The starting design is a nanobody that sits against a bacterial polymorphic toxin type 50 domain-containing protein. All structures and changes in binding described here come from prediction, with nothing measured at the bench.

Target sequence: STTVHEGRQGKHIPGHNNYLPGRSIFNGTVKDAQALIDKFTGKGRKISDDKERVDFGKVIGKFHDRDTGKYYDTTVGIIHYSKDGTHIVPQKPNNWEDIK

Starting nanobody sequence: QVQLVESGGGVVQTGDSLMLSCTVSGHIRGKNVMGWFRQTPRKQREFVAAIMVKSDTTIYGNSVKGRFTVSRDNAKNMVYLRMNSLKPEDTAVYFCAVEGLVETSGGGLVDKYYWGQGTQVTVSS

The predicted pose of the binder on its target:
Amino acid sequence: STTVHEGRQGKHIPGHNNYLPGRSIFNGTVKDAQALIDKFTGKGRKISDDKERVDFGKVIGKFHDRDTGKYYDTTVGIIHYSKDGTHIVPQKPNNWEDIK
Amino acid sequence: QVQLVESGGGVVQTGDSLMLSCTVSGHIRGKNVMGWFRQTPRKQREFVAAIMVKSDTTIYGNSVKGRFTVSRDNAKNMVYLRMNSLKPEDTAVYFCAVEGLVETSGGGLVDKYYWGQGTQVTVSS
């Protein structure tokens, strides 16, 4: 299923009831995440059976680096697939080694 | 043993300011986040504010941005929430929270949130 799992996506959205700080931040709502998944599913690089790395071509959120505690804008995310739905986790930007 | 103890709650009037404190005792491995959540009887626990331990970057929930300030004192192992321009909607039990690492039975490390018992804030109209 490519339907977004609201609870899992919500852990990355500061305005959502499920939000937990210390995770990468997705910019927007669960509906925005659904639109991105609808547009980009299958167009990225498959990392594993249930994970796909996608460059969405625009800033979709902030990557949280636990080592430094800093947030970095990113166009890149991992689409997580499961039987219960999908969600996007913002990931290290493509030029990570240059900007960290 | 880890304990989080909140203080500073009470009854105040609309427009007042209040400062909450949280004392963290015990050792928390790899502290990542210190922050505040709140809960009313009719709603799920809501994120309020957090500070990233390593960078002092702060994050606020939409309903409190611009009115509340989170800060910490690393030497005293404390986190604070300054609440300005309080509204009746801010009435809740406020919980201190800290995220760190704990060792699993297999020897690995996983994230864990530690929670306080809460302190009541009541804002009268």

Numbering runs sequentially along each chain, without an antibody scheme. The nanobody covers neighbouring patches of the target. Its V33, F37, F47, A50 and Y113 gather around the target loop carrying Y19, L20 and P21. Its E99 and D111 pair with target R66, and E99 also with R23. CDR2 lies along target H64, D67, T68, G69 and Y71. Each candidate is built from, and compared with, the best design so far, called the reference.

## Candidate 1: positions 101 and 113

Replacing L with F at position 101 and Y with R at position 113 probably leaves the binder holding the target far less tightly. In the reference, these CDR3 residues touch different patches: L101 lies against target R66, while Y113 rests on L20 and hydrogen bonds to the P21 backbone. The candidate has no reliable pose. Arginine may suit that nonpolar loop poorly, but either replacement could be responsible.

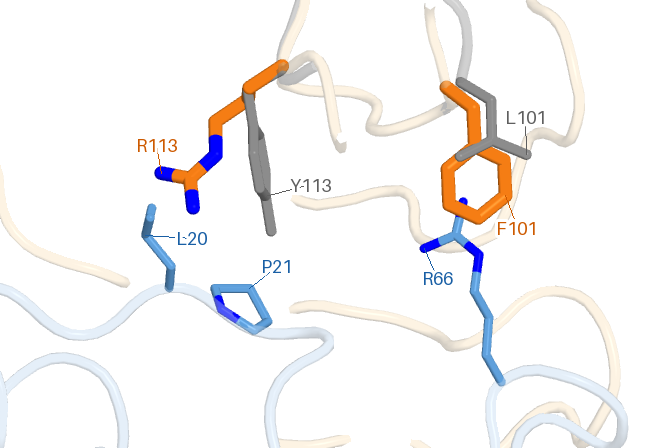
Y to R at 113 and L to F at 101, overlaid on the earlier pose near target L20, P21 and R66, with old side chains gray, new ones orange and target residues blue. Only one of the repeated predictions is pictured each time, with dashes for its possible hydrogen bonds; only those that persist from model to model count as bonds in the text.

## Candidate 2: position 31

In predicted binding, K to L at position 31 is neither a gain nor a loss. Neither side chain at this CDR1 position keeps contact with the target, which may be why removing the charge matters so little. The reference stays.

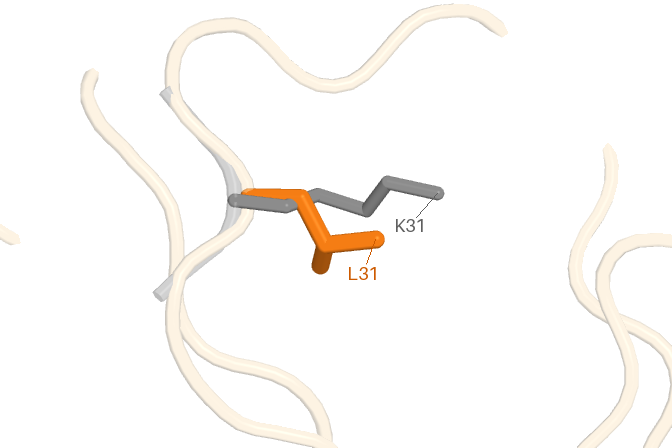
K to L at 31, with no target residue near enough to draw.

## Candidate 3: positions 52 and 56

Per the model, M to I at position 52 with D to G at position 56 probably boosts affinity. In CDR2, M52 reaches target H64 and Y71, whereas the shorter, branched isoleucine sits against G69. Position 56 makes no lasting contact either way. Binder N32 gains a hydrogen bond to the target's G22 backbone, and binder I59 leaves Y71. Isoleucine may allow closer seating, or glycine may relax the loop. Both carry forward into the new reference.

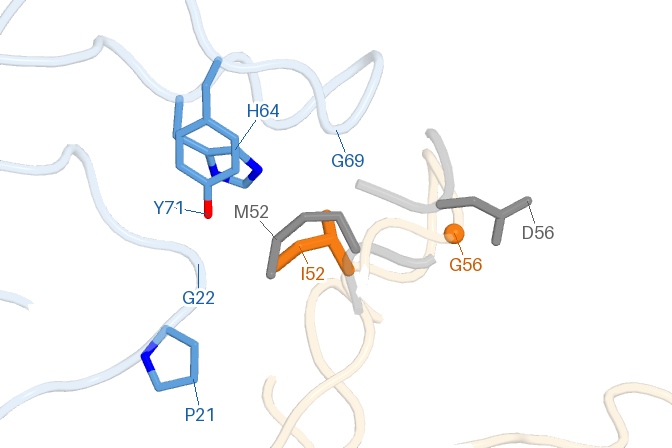
M to I at 52 and D to G at 56, with target P21, G22, H64, G69 and Y71.

## Candidate 4: position 57

T to L at position 57 is predicted to enhance recognition of the target. In the current reference, T57 no longer keeps contact with the target, while leucine reaches the strand residue Y71. A longer nonpolar side chain plausibly covers the aromatic ring that CDR2 had moved off. This candidate becomes the reference.

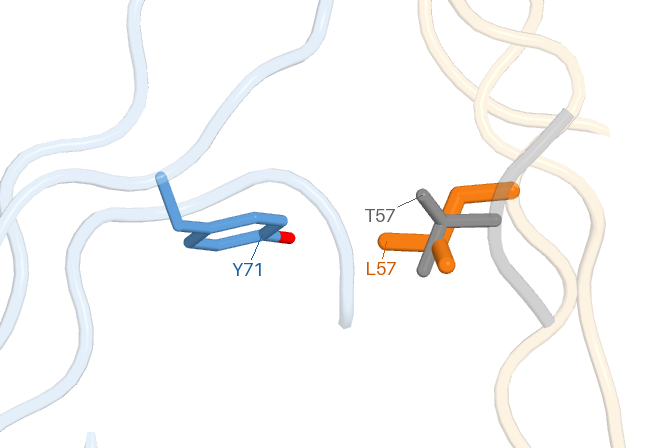
T to L at 57, beside target Y71.

## Candidate 5: position 29

The variant with R to P at position 29, modelled with the target, is seemingly a weaker binder. Neither residue has a stable contact with the target, so the contacts do not explain the decline. Proline restricts the backbone and might alter CDR1's shape. The reference is unchanged.

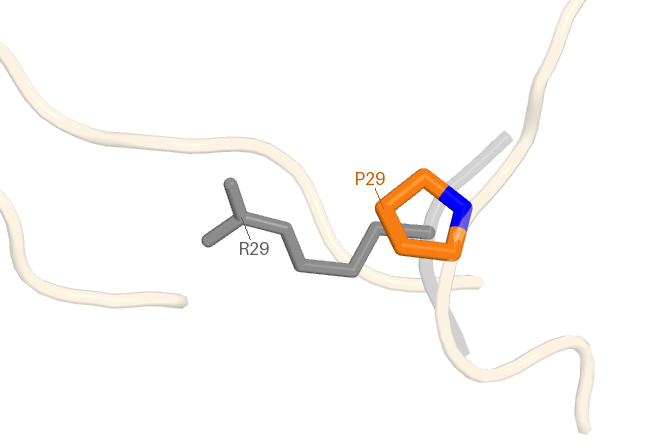
R to P at 29, with no target residue within drawing range.

## Candidate 6: position 52

I to F at position 52 probably makes binding much looser. The ring exchanges isoleucine's contact with target G69 for G22, H64 and Y71, and binder I59 reaches P21. However, binder N32 and S55 lose their hydrogen bonds to the backbones of target G22 and G69, and binder K54 leaves T68. The added bulk appears to displace its neighbours, so touching more of the target brings no net benefit.

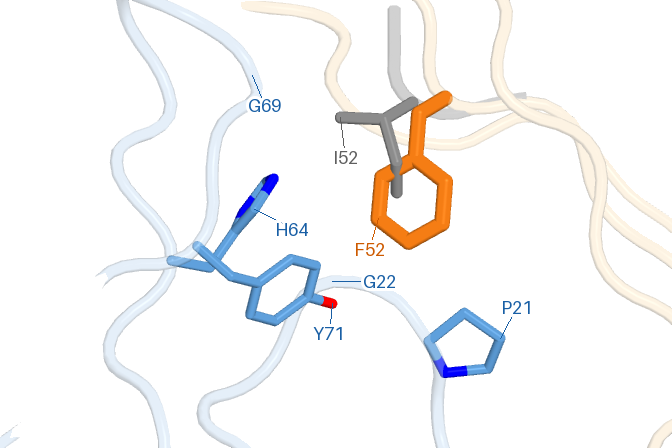
I to F at 52, among target P21, G22, H64, G69 and Y71.

## Candidate 7: positions 32, 52 and 54

Together, N to D at position 32, I to L at position 52 and K to L at position 54 are a large step backward in predicted binding. In the reference, N32 bonds to the target's G22 backbone and leans on R66, I52 meets G69, and K54 lies along D67 and T68. No dependable pose emerges. Aspartate lacks asparagine's side-chain hydrogen bond donor, and leucine removes a positive charge near D67, but their effects cannot be separated.

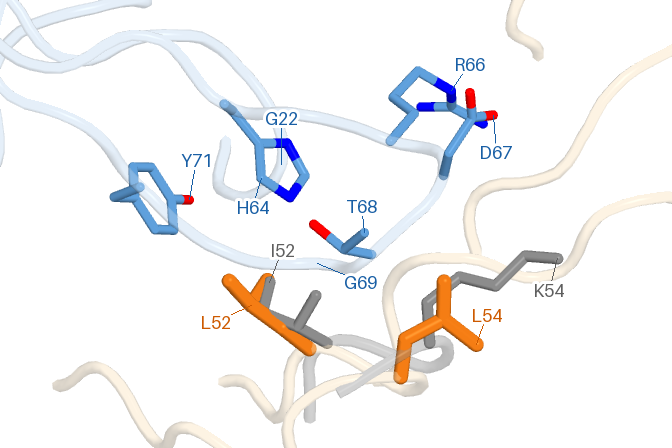
K to L at 54 and I to L at 52, with target G22, H64, R66 to G69, and Y71.

## Candidate 8: positions 32, 54 and 55

Per the model, N to V at position 32, K to Q at position 54 and S to L at position 55 probably lower affinity sharply. Besides altering N32 and K54, this removes S55, which nestles against target G69 and hydrogen bonds to its backbone. The binder's placement becomes uncertain. Valine and leucine have no hydrogen-bonding side chains, which may matter against exposed backbone, though no single replacement can be blamed.

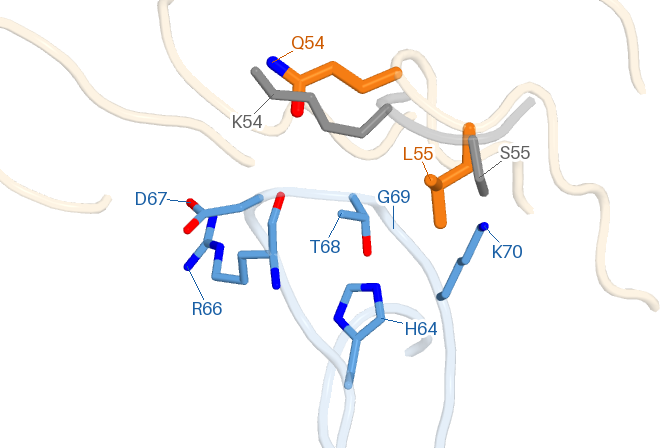
K to Q at 54 and S to L at 55, overlaid on the earlier pose beside target H64 and R66 to K70.

## Candidate 9: positions 29, 31 and 111

Combining R to P at position 29, K to L at position 31 and D to F at position 111 is predicted to improve recognition. Positions 29 and 31 remain off the interface. In CDR3, D111 forms salt bridges with target R23 and R66, whereas phenylalanine lies against R66. Binder L101 loses its contact with R66, and binder K54 with D67.

An aromatic ring can stack on arginine while E99 still supplies a countercharge. Since the CDR1 replacements were unfavorable or neutral alone, F111 is the likeliest source of the gain, although it is not tested separately. All three enter the new reference.

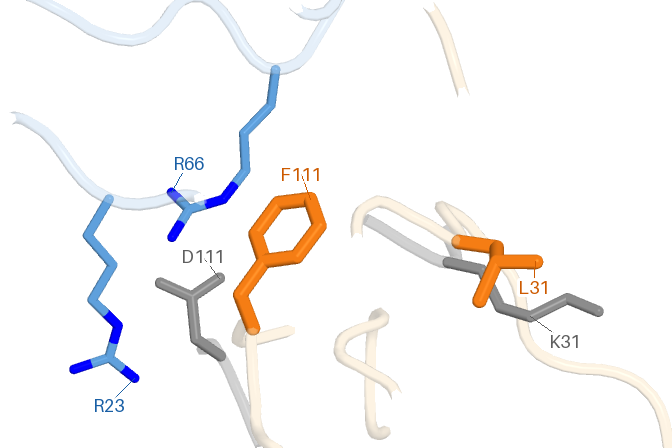
D to F at 111 and K to L at 31, with target R23 and R66.

## Candidate 10: positions 54 and 99

With K to Y at position 54 and E to T at position 99, the modelled binder appears far weaker. Previously, K54 touches target T68 and E99 pairs with R23 and R66. The candidate cannot be placed with confidence. Losing the remaining acid facing these arginines is a plausible cause, though tyrosine at 54 may contribute.

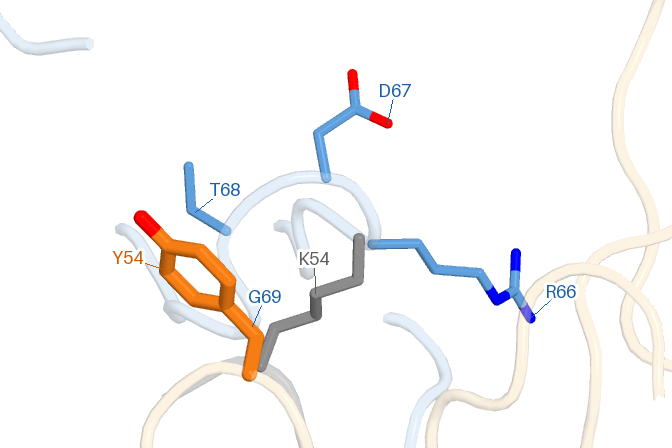
K to Y at 54, overlaid on the earlier pose near target R66, D67, T68 and G69.

## Candidate 11: position 32

N to L at position 32 probably loosens binding greatly. The reference's N32 hydrogen bonds to target H64 and the G22 backbone, and rests on R66. Leucine still touches H64 and R66 but cannot make those bonds. Binder E99 also loses its salt bridge to R66, while binder I59 picks up Y19. This site seems to need polar groups as well as the right size.

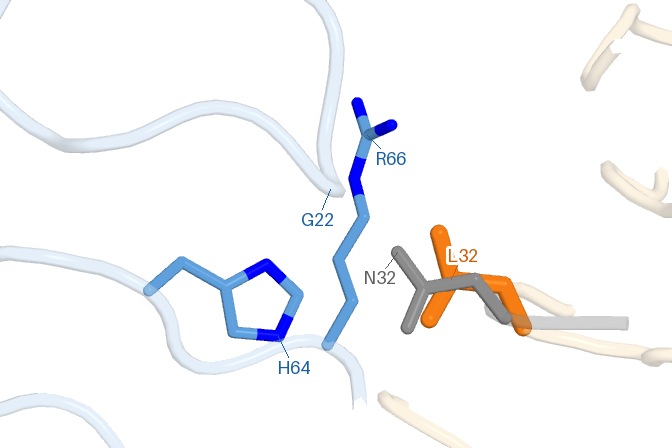
N to L at 32, among target G22, H64 and R66.

## Candidate 12: positions 52 and 57

In computed binding, I to F at position 52 with L to Y at position 57 falls far behind the reference. Tyrosine keeps leucine's contact with target Y71. Phenylalanine again trades G69 for G22, H64 and Y71, and binder N32 again loses its bond to G22. The resemblance to candidate 6 points to crowding at 52 and says little about tyrosine at 57.

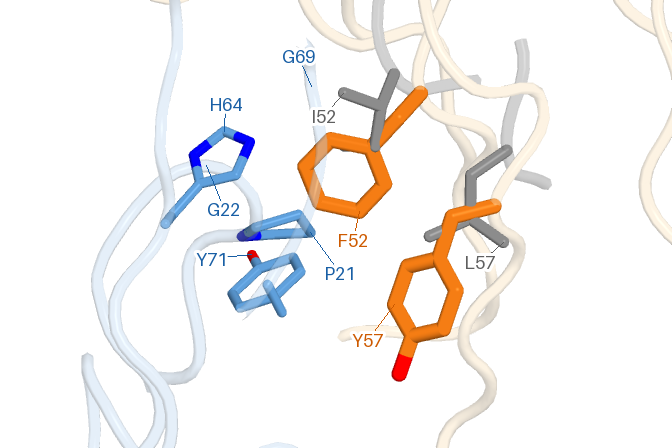
I to F at 52 and L to Y at 57, with target P21, G22, H64, G69 and Y71.

## Candidate 13: position 99

E to Y at position 99 is expected to reduce affinity steeply. The salt bridges to target R23 and R66 give way to contact with P21 and hydrogen bonds to the P21 and G22 backbones. Binder N32 loses G22 and R66, and binder Y113 loses its bond to P21. Binder I59, L101 and F111 gain contacts with Y19, R66 and R23, respectively. These apparently cannot offset the missing charge and disrupted bonds.

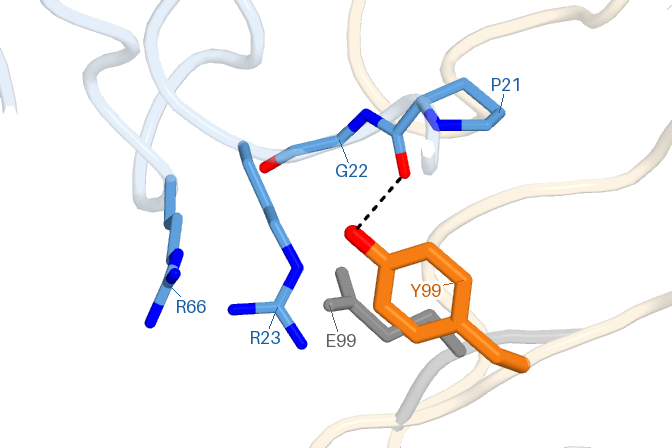
E to Y at 99, with target P21, G22, R23 and R66.

## Candidate 14: positions 50, 111 and 113

Per the model, A to S at position 50, F to H at position 111 and Y to T at position 113 probably impair recognition severely. The original residues lie against target P21, R66 and L20, respectively, and no trustworthy pose remains to show what succeeds them. Each replacement reduces nonpolar surface, and threonine is probably too short to reproduce tyrosine's bond to P21. Their individual shares are unknown.

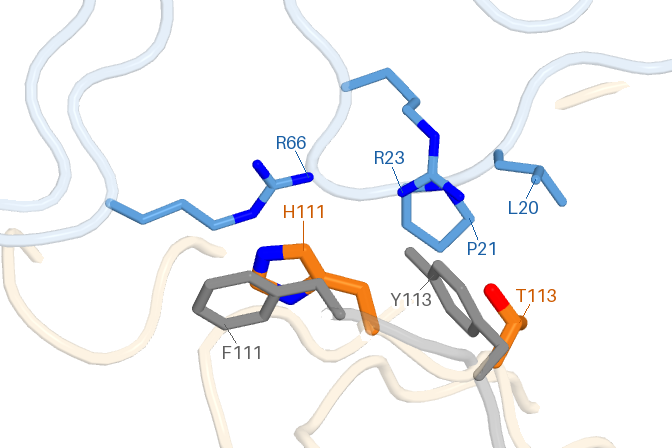
F to H at 111 and Y to T at 113, with target L20, P21, R23 and R66.

## Candidate 15: positions 52 and 111

The variant carrying I to T at position 52 and F to I at position 111 looks like a much weaker binder in the model. The reference has I52 on target G69 and F111 on R66, while the candidate finds no convincing position. Threonine keeps the branching but adds polarity, and isoleucine is nonpolar but lacks a flat ring. Either difference could matter.

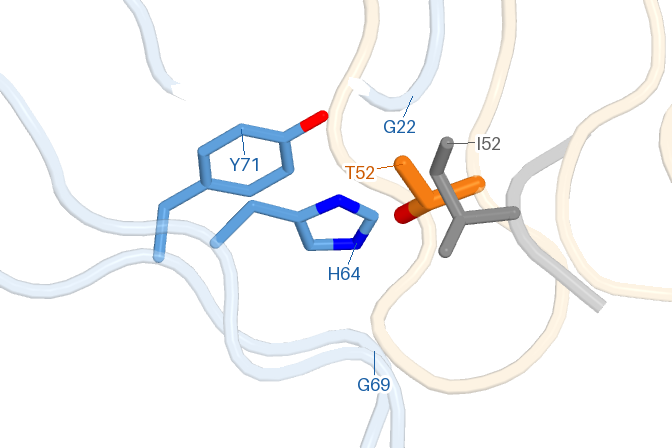
I to T at 52, with target G22, H64, G69 and Y71.

## Candidate 16: position 111

F to S at position 111 probably weakens binding considerably. Serine gives up the contact with target R66 and only grazes R23. Binder L101 returns to R66, but binder N32 loses G22 and R66, and binder E99 loses its salt bridge to R23. The ring therefore seems to support the surrounding network, which a small neutral side chain cannot do.

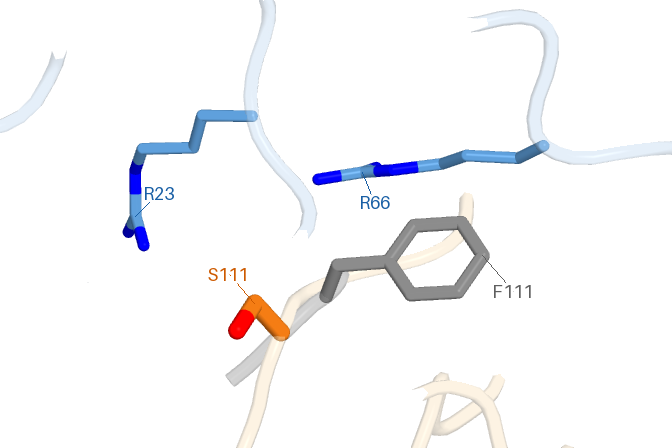
F to S at 111, beside target R23 and R66.

## Candidate 17: positions 57, 111 and 113

L to R at position 57, F to L at position 111 and Y to W at position 113 together are a major setback for predicted binding. In the reference these residues meet target Y71, R66 and the L20–P21 loop, respectively. The candidate's pose is unresolved. Added charge at 57, the missing ring at 111 or extra bulk at 113 could each be at fault.

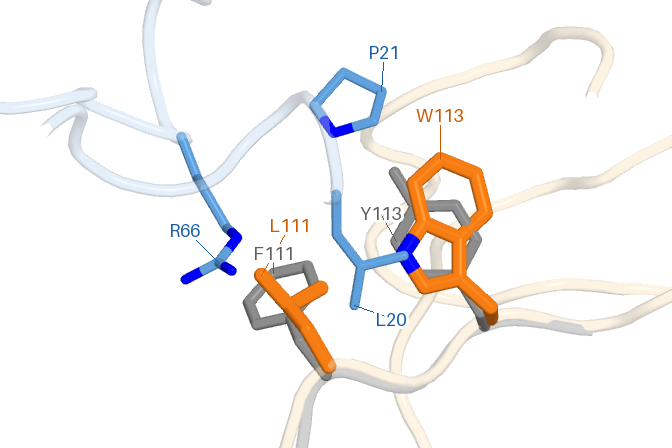
Y to W at 113 and F to L at 111, overlaid on the earlier pose near target L20, P21 and R66.

## The final design and what the target favors

Candidate 9 is the best design overall, with a confidently modelled interface and much stronger predicted binding than the start. It carries P29, L31, I52, G56, L57 and F111.

Final nanobody sequence: QVQLVESGGGVVQTGDSLMLSCTVSGHIPGLNVMGWFRQTPRKQREFVAAIIVKSGLTIYGNSVKGRFTVSRDNAKNMVYLRMNSLKPEDTAVYFCAVEGLVETSGGGLVFKYYWGQGTQVTVSS

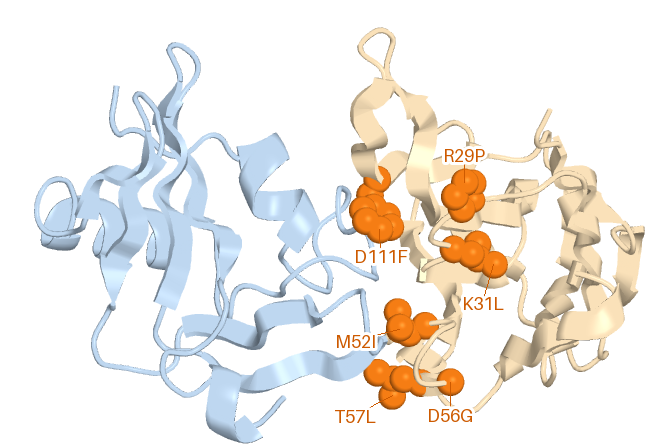
The whole final complex, with the target pale blue, the binder pale orange and side chains that differ from the start as orange spheres.

The predictions favor a largely nonpolar cradle for target Y19, L20 and P21, supplied by binder V33, F37, F47, A50, Y113 and W115, with Q44 touching target N17 at the edge. Y113 also bonds to the loop's backbone. Its value is less certain, since it is only ever replaced alongside other residues.

Around target R23 and R66, the predictions favor an acid at binder position 99, an aromatic ring at 111, and asparagine at 32 to bond with G22 and H64. Along the target's strands, they favor a compact nonpolar residue at 52 against G69 and leucine at 57 against Y71. S55 and K54 complete this edge at G69 and T68, though neither is tested alone.

The changes to avoid, by these predictions, are a bulky ring at 52, a nonpolar residue at 32, loss of the charge at 99 and a small neutral residue at 111. New contacts tend not to pay when they cost the existing hydrogen bonds and salt bridges around target G22, R23 and R66.